Fitting a minibinder to a greasy, acidic site on an endonuclease

How do you cover exposed hydrophobic side chains without stranding the acidic groups and backbone atoms between them, which need water or a polar partner? That is the problem this site on an endonuclease from the Terrabacteria group poses for a 73-residue minibinder. All structures and changes in binding here are computed predictions, unconfirmed by measurement.

Target sequence: MSIRPEITEKLSKLVEKRLNSNHMYWSSEVSFDKGMQNERRIDFVGFKPYTPDMVTDFNSVELGRFECYEVKSCMADFKSGNGLTFYGDKNYLVTTKEFGQELYEKMIIPWQVDQVLVPDKNWSKLYTQREGTGTHRQRVSSEFLWEIAKAHE

Starting binder: NKSMGDEPLSEEDQRNYEKAMELVKEVLRLRRAGELSPERDRELQKRIRKHQKKMSHKARFRLFRGFTKELLQ

The predicted pose of the binder on its target:
């Protein structure tokens, strides 16, 4: 749910473009603990097998990399606390260039964020505005795999 | 909700997906029976990759979803 749906849609399309360009296997609006009090929904979750494109090898799938993307277009969405869920091996906060700068100046970018990603001048791709600390993966591989696979079923 | 790979597959992608999934089910059957040697696993994975290489990225995601559902059910 976004207060600025047009901007959020444009940012989301750039996330999709990034995921596709990186040959990731992804779903949007991926829920964890669905139906439970602690349910969280992540805007985009991407998966990259450990060995490129080996999606049916047990080790390659279990040892793969999971990326979480949260899109925030304005302060009201950011302060709601909804959609700041960073369970992946790499976790990205996606904002406009101006909003990302505002978050940085206010020193409120969550430490779990590995990078803040923003559109380039032409809105053709995302680039890294800020590097962050990041965290370790917070959920097991099988949970990620299942939730990515089931996101649209 | 949106995933890559929700669109219908081409006839070629569908054919390769079906062949690859047949092999995936065989790998998992052998693994669950304790009959999947490392050598046999590598042989079957090579055959799966042969079909996978002919598939679009969309079809490869469909294969990933199919494998995941078979593995984790």
């Amino acid at each position: 749910m976004s207060i600025r749906p047009e901007i959020t849609e444009k940012l989301s399309k750039l996330v999709e473009k990034r995921l596709n360009s990186n040959h990731m296997y992804w779903s949007s609006e991926v829920s964890f603990d669905k139906g439970m009090q602690n349910e969280r929904r992540i805007d985009f979750v991407g998966f990259k097998p450990y060995t490129p494109d080996m999606v049916t090898d047990f080790n390659s799938v279990e040892l793969g990399r999971f990326e979480c993307y949260e899109v925030k277009s304005c302060m009201a969405d950011f302060k709601s606390g909804n959609g700041l869920t960073f369970y992946g091996d790499k976790n990205y906060l996606v904002t406009t260039k101006e909003f990302g700068q505002e978050l940085y100046e206010k020193m409120i970018i969550p430490w779990q964020v590995d990078q803040v990603l923003v559109p380039d001048k032409n809105w053709s791709k995302l680039y890294t505005q800020r590097e962050g600390t990041g965290t370790h993966r917070q959920r097991v591989s099988s949970e990620f795999l299942w939730e990515i696979a089931k996101a649209h079923e | 909700n949106k995933s890559m790979g929700d669109e219908p597959l081409s006839e070629e992608d569908q054919r390769n997906y079906e062949k690859a999934m047949e092999l995936v089910k065989e790998v998992l059957r052998l693994r669950r029976a304790g009959e999947l040697s490392p050598e046999r696993d590598r042989e079957l994975q090579k055959r799966i990759r042969k079909h996978q290489k002919k598939m679009s990225h969309k079809a490869r995601f469909r294969l990933f979803r199919g494998f995941t559902k078979e593995l984790l059910q």

Q: Binder H57, in helix 3, touches the target's H23 and Y25 and hydrogen bonds to its M24 backbone. What does H57M do?

A: Computed binding goes down, and no reliable pose emerges. Methionine probably cannot replace the ring's hydrogen bond.

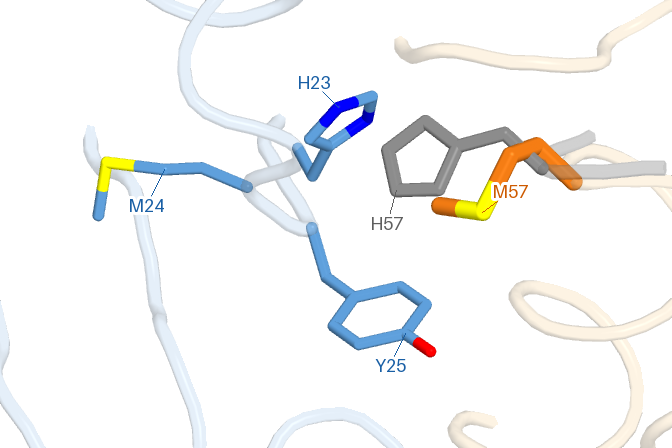
H57M near target H23, M24 and Y25, with the old side chain gray, the new one orange and target residues blue. Here and below, any dashes link polar atoms that lie close in one sampled model; the text follows the consensus of the predictions, so the two can differ.

Q: In helix 2, binder Q52 hydrogen bonds to the target's D53 backbone. How does Q52K fare?

A: It ranks worse than the starting design. Lysine near an aspartate sounds attractive, but the pose is too uncertain to explain the result.

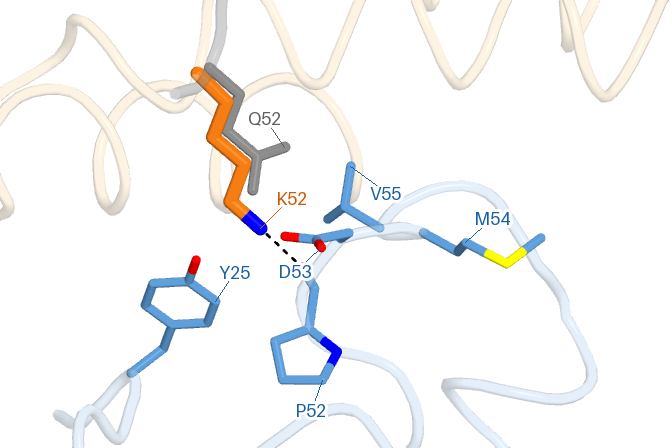
Q52K beside target P52, D53 and M54.

Q: Binder F61, in helix 3, rests against target Y25 and I148. What about F61I?

A: Predicted affinity is lower. There is no dependable structure, though a smaller, branched side chain may fill this space less well than a ring.

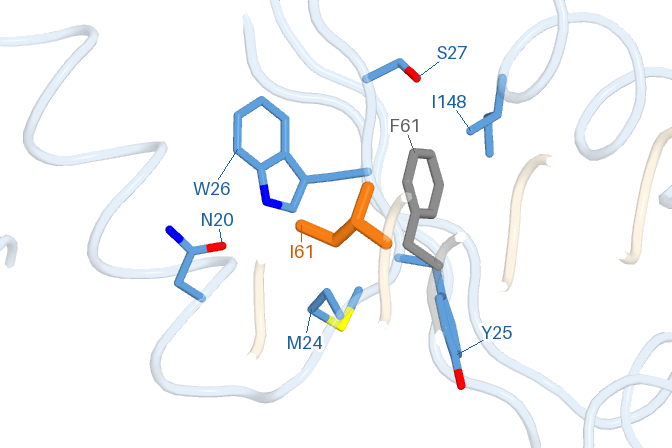
F61I among target Y25, W26 and I148.

Q: Near the end of helix 3, binder L72 meets target S142 and W146. Does L72I matter?

A: It is predicted to impair binding, and the binder's placement is uncertain. Because the two residues are isomers, shape or isoleucine's lower helix preference may be responsible.

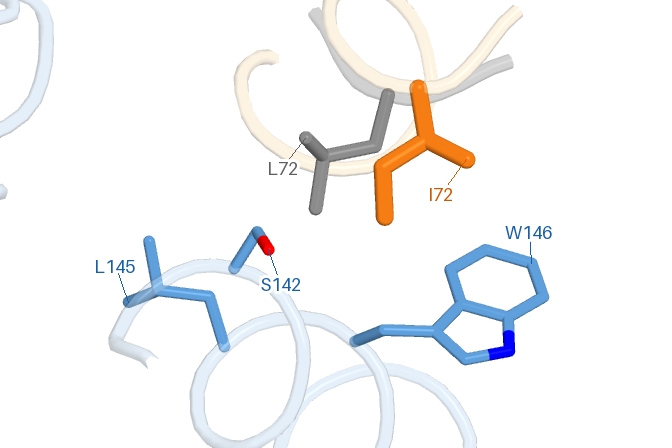
L72I with target S142, L145 and W146.

Q: Binder R60, in helix 3, lies against target Y25 and forms a salt bridge with target D53. What follows from R60N?

A: Computed binding goes up sharply, making this the running best. Asparagine keeps the Y25 contact without the salt bridge, and binder F64 gains contact with target I148. Perhaps the shorter side chain lets the helix settle better.

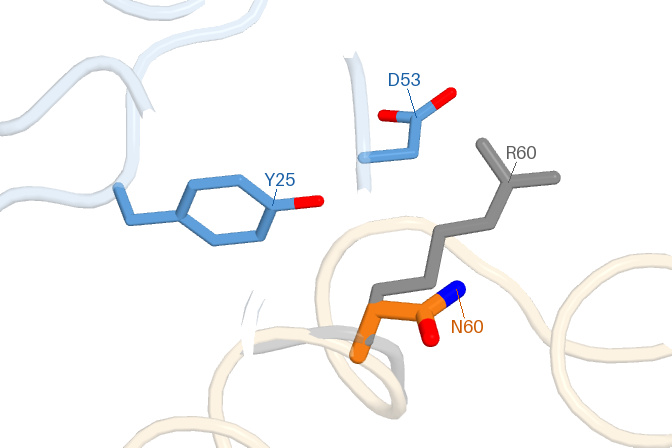
R60N beside target Y25 and D53.

Q: Binder N1, in the opening loop, has no steady partner, while Q52 bonds to the target's D53 backbone. What happens with N1G plus Q52R?

A: The modelled interaction gets much weaker. G1 bonds to target E29, and R52 to the target's P52 and D53 backbones, but binder V27 and L28 lose target F58. That lost packing may outweigh the new bonds, though neither substitution can be blamed alone.

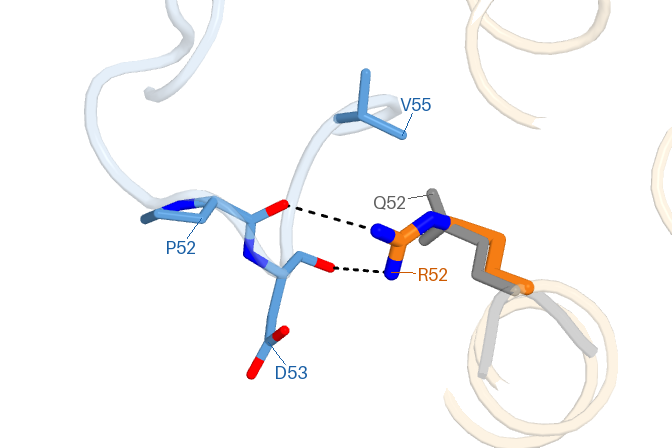
Q52R with target P52, D53 and V55.

Q: Binder D41, in helix 2, sits near the like charge of target D57, and Q52 still bonds to the target's D53 backbone. How do D41Y and Q52R fare together?

A: Predicted affinity is higher, and both join R60N in the running best. Y41 hydrogen bonds to target D57 and the F58 backbone and leans on F58, while R52 keeps the D53 backbone bond. Replacing repulsion with hydrogen bonds plausibly helps, but this trial does not isolate D41Y.

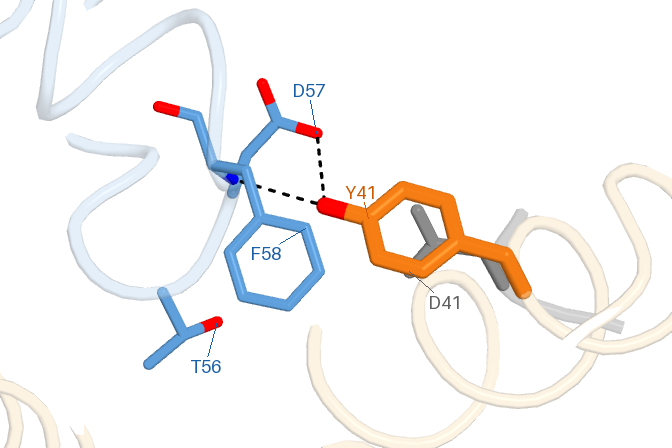
D41Y near target T56, D57 and F58.

Q: Binder R31, in helix 1, touches target F58, and Q45, in helix 2, bonds to the side chain and backbone of target T56. What do R31W and Q45H do?

A: The pair ranks far worse than the running best. Both new residues keep those contacts, while others vanish, including binder F61's with target W26. The rings may disturb the wider fit, but their separate effects are unknown.

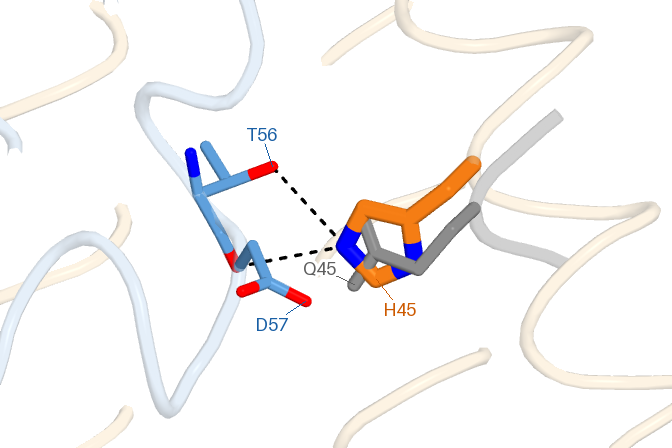
Q45H beside target T56 and D57.

Q: Binder V24, in helix 1, sits against target T56. What comes of V24H?

A: Computed binding goes down steeply. Histidine reaches target M54 and V55, but the pose shifts and binder K2 loses its backbone pairing with target S28. The larger, more polar ring probably does not fit valine's place.

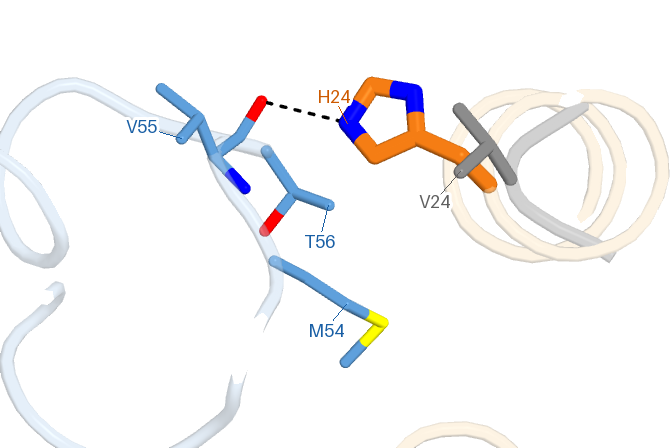
V24H near target M54, V55 and T56, with the old binder laid onto the new pose.

Q: In the opening loop, binder M4 touches target Y25 and W26 and pairs with the W26 backbone. What is the effect of M4D?

A: The modelled interaction gets weaker. Aspartate finds no steady partner, and binder K2 loses its bonds to target S28. Methionine seems to anchor the loop against the aromatic residues.

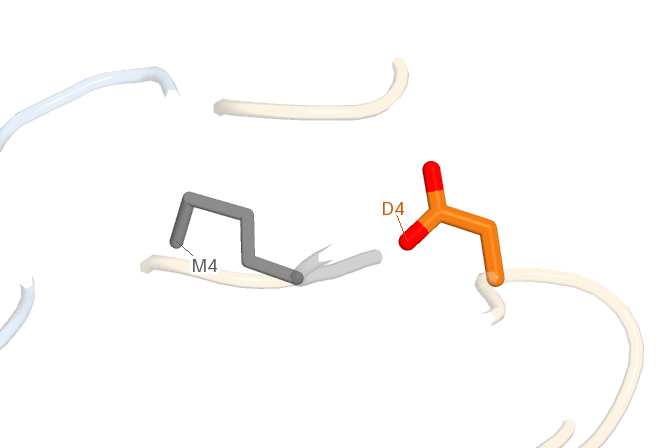
M4D, with the old binder laid onto the new pose and no target residue close enough to draw.

Q: Binder L71, in helix 3, only grazes target F58. How does L71Y compare?

A: It is predicted to improve binding and enters the running best. Tyrosine lies against target F58 and E62 and hydrogen bonds to E62, while binder L36 also gains F58. A ring tipped with a hydroxyl appears to suit this boundary between greasy and acidic surface.

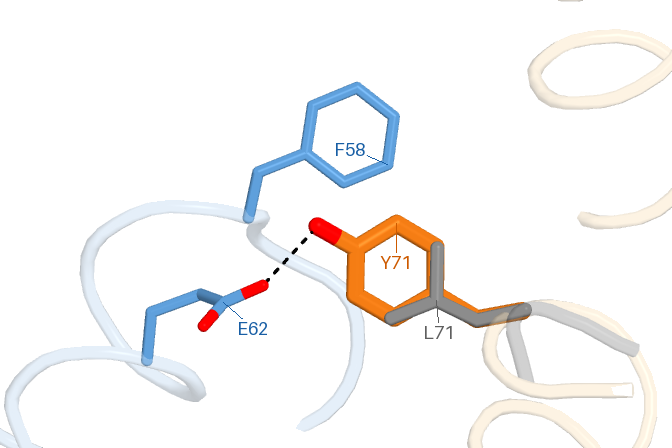
L71Y with target F58 and E62.

Q: Binder M4 holds target Y25 and W26, while Y41 bonds to target D57 and the F58 backbone. What about M4Y with Y41F?

A: Predicted affinity is far lower, and the pose moves. Y4 makes no lasting contact, and F41 touches D57 without either hydrogen bond. The loosened loop, the missing hydroxyl or both could be responsible.

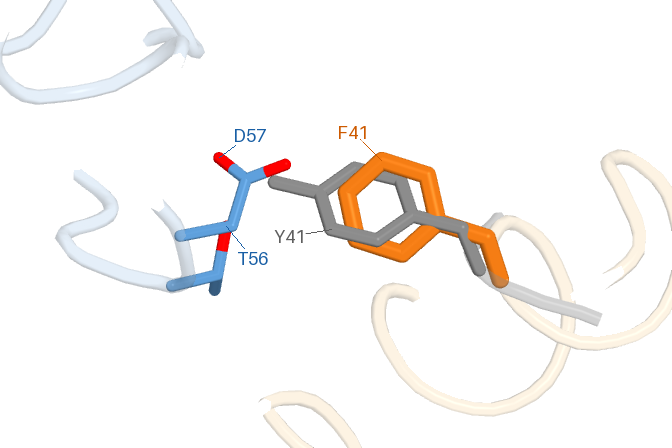
Y41F near target T56 and D57, with the old binder laid onto the new pose.

Q: Binder R31 still rests on target F58. What does R31L change?

A: Computed binding stays about level, so R31 remains. Leucine also touches F58, suggesting that this contact does not require a charge.

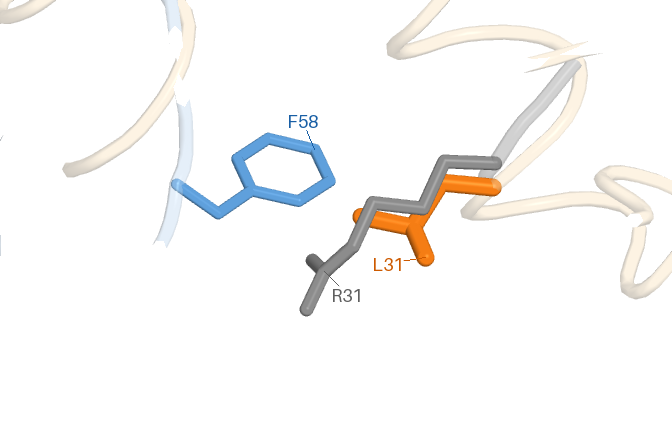
R31L beside target F58.

Q: Binder L28, in helix 1, contacts target F58. R65, in helix 3, bonds to the target's A149 and A151 backbones and forms a salt bridge with its E153. How do L28I and R65H fare?

A: They are predicted to impair binding greatly. I28 has no steady contact, and H65 touches target Y25 and A149 but lacks arginine's backbone bonds and salt bridge. Losing that network is a plausible cause, though the substitutions come together.

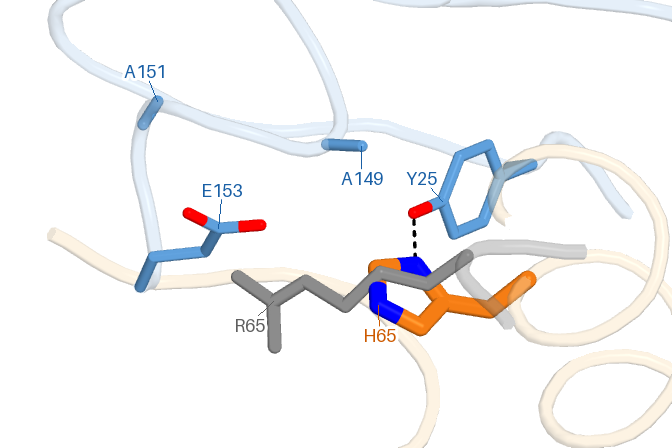
R65H among target Y25, A149, A151 and E153.

Q: What if binder L28, against target F58, changes alone, as L28V?

A: It ranks about the same, and L28 stays. Valine loses the F58 contact, so that contact seems dispensable, which hints that R65H mattered more in the previous trial.

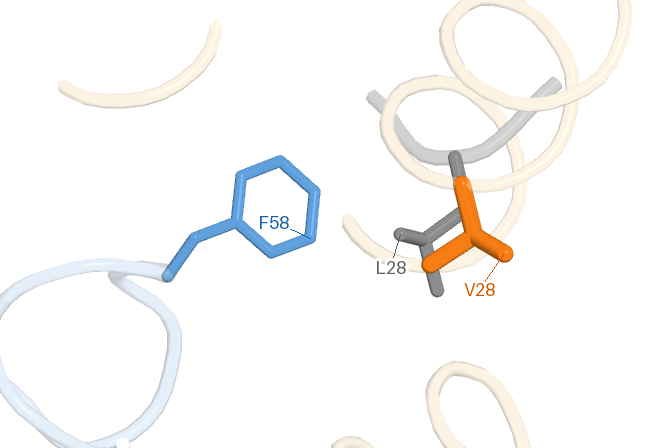
L28V near target F58.

Q: The backbone of binder K2, in the opening loop, bonds to target S28 and H152. What does K2H do?

A: Predicted affinity is essentially unchanged, and the running best keeps K2. Histidine retains the S28 bonds, touches target W26 and bonds to target E16. The backbone probably matters more here than the side chain.

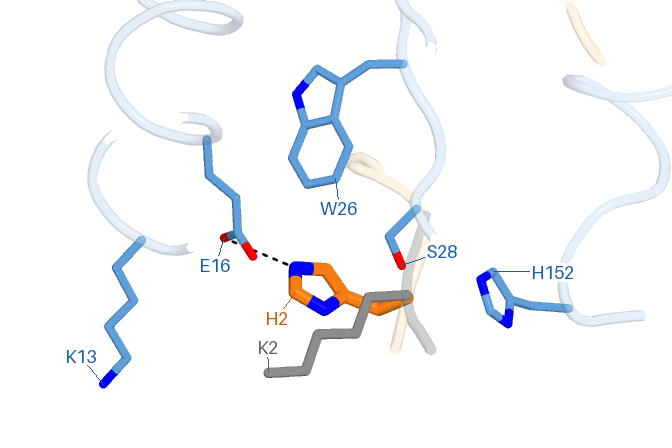
K2H with target E16, W26, S28 and H152.

The best design overall carries D41Y, Q52R, R60N and L71Y. Its interface is confidently modelled, and its predicted binding is far better than the starting design's.

Final binder: NKSMGDEPLSEEDQRNYEKAMELVKEVLRLRRAGELSPERYRELQKRIRKHRKKMSHKANFRLFRGFTKEYLQ

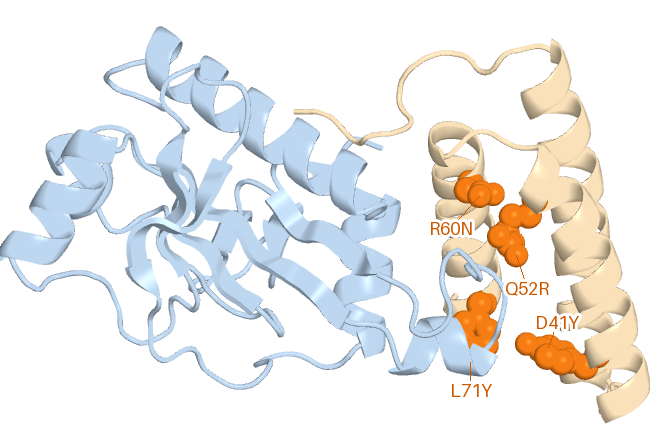
The final complex, with the target pale blue, the binder pale orange and the substituted side chains as orange spheres.

The predictions favor a hydrophobic face on binder helix 3, where F61, L63, F64, F67 and L72 cover target residues including Y25, V55, F58, L145 and I148. Around it, they favor side chains that hydrogen bond to the target: H57, Q45 and R65, plus tyrosines at 41 and 71, which touch target F58 while bonding to nearby acids. Asparagine is preferred to arginine at binder position 60, while arginine at 52 is supported only alongside Y41.

They also favor keeping binder V24 small and the opening loop paired with the target's strand, with methionine at 4. Binder positions 2, 28 and 31 tolerate some change. The things to avoid are isoleucine at 61 or 72, methionine at 57, lysine at 52, aspartate at 4 and histidine at 24, along with new local contacts that come at the expense of the wider fit.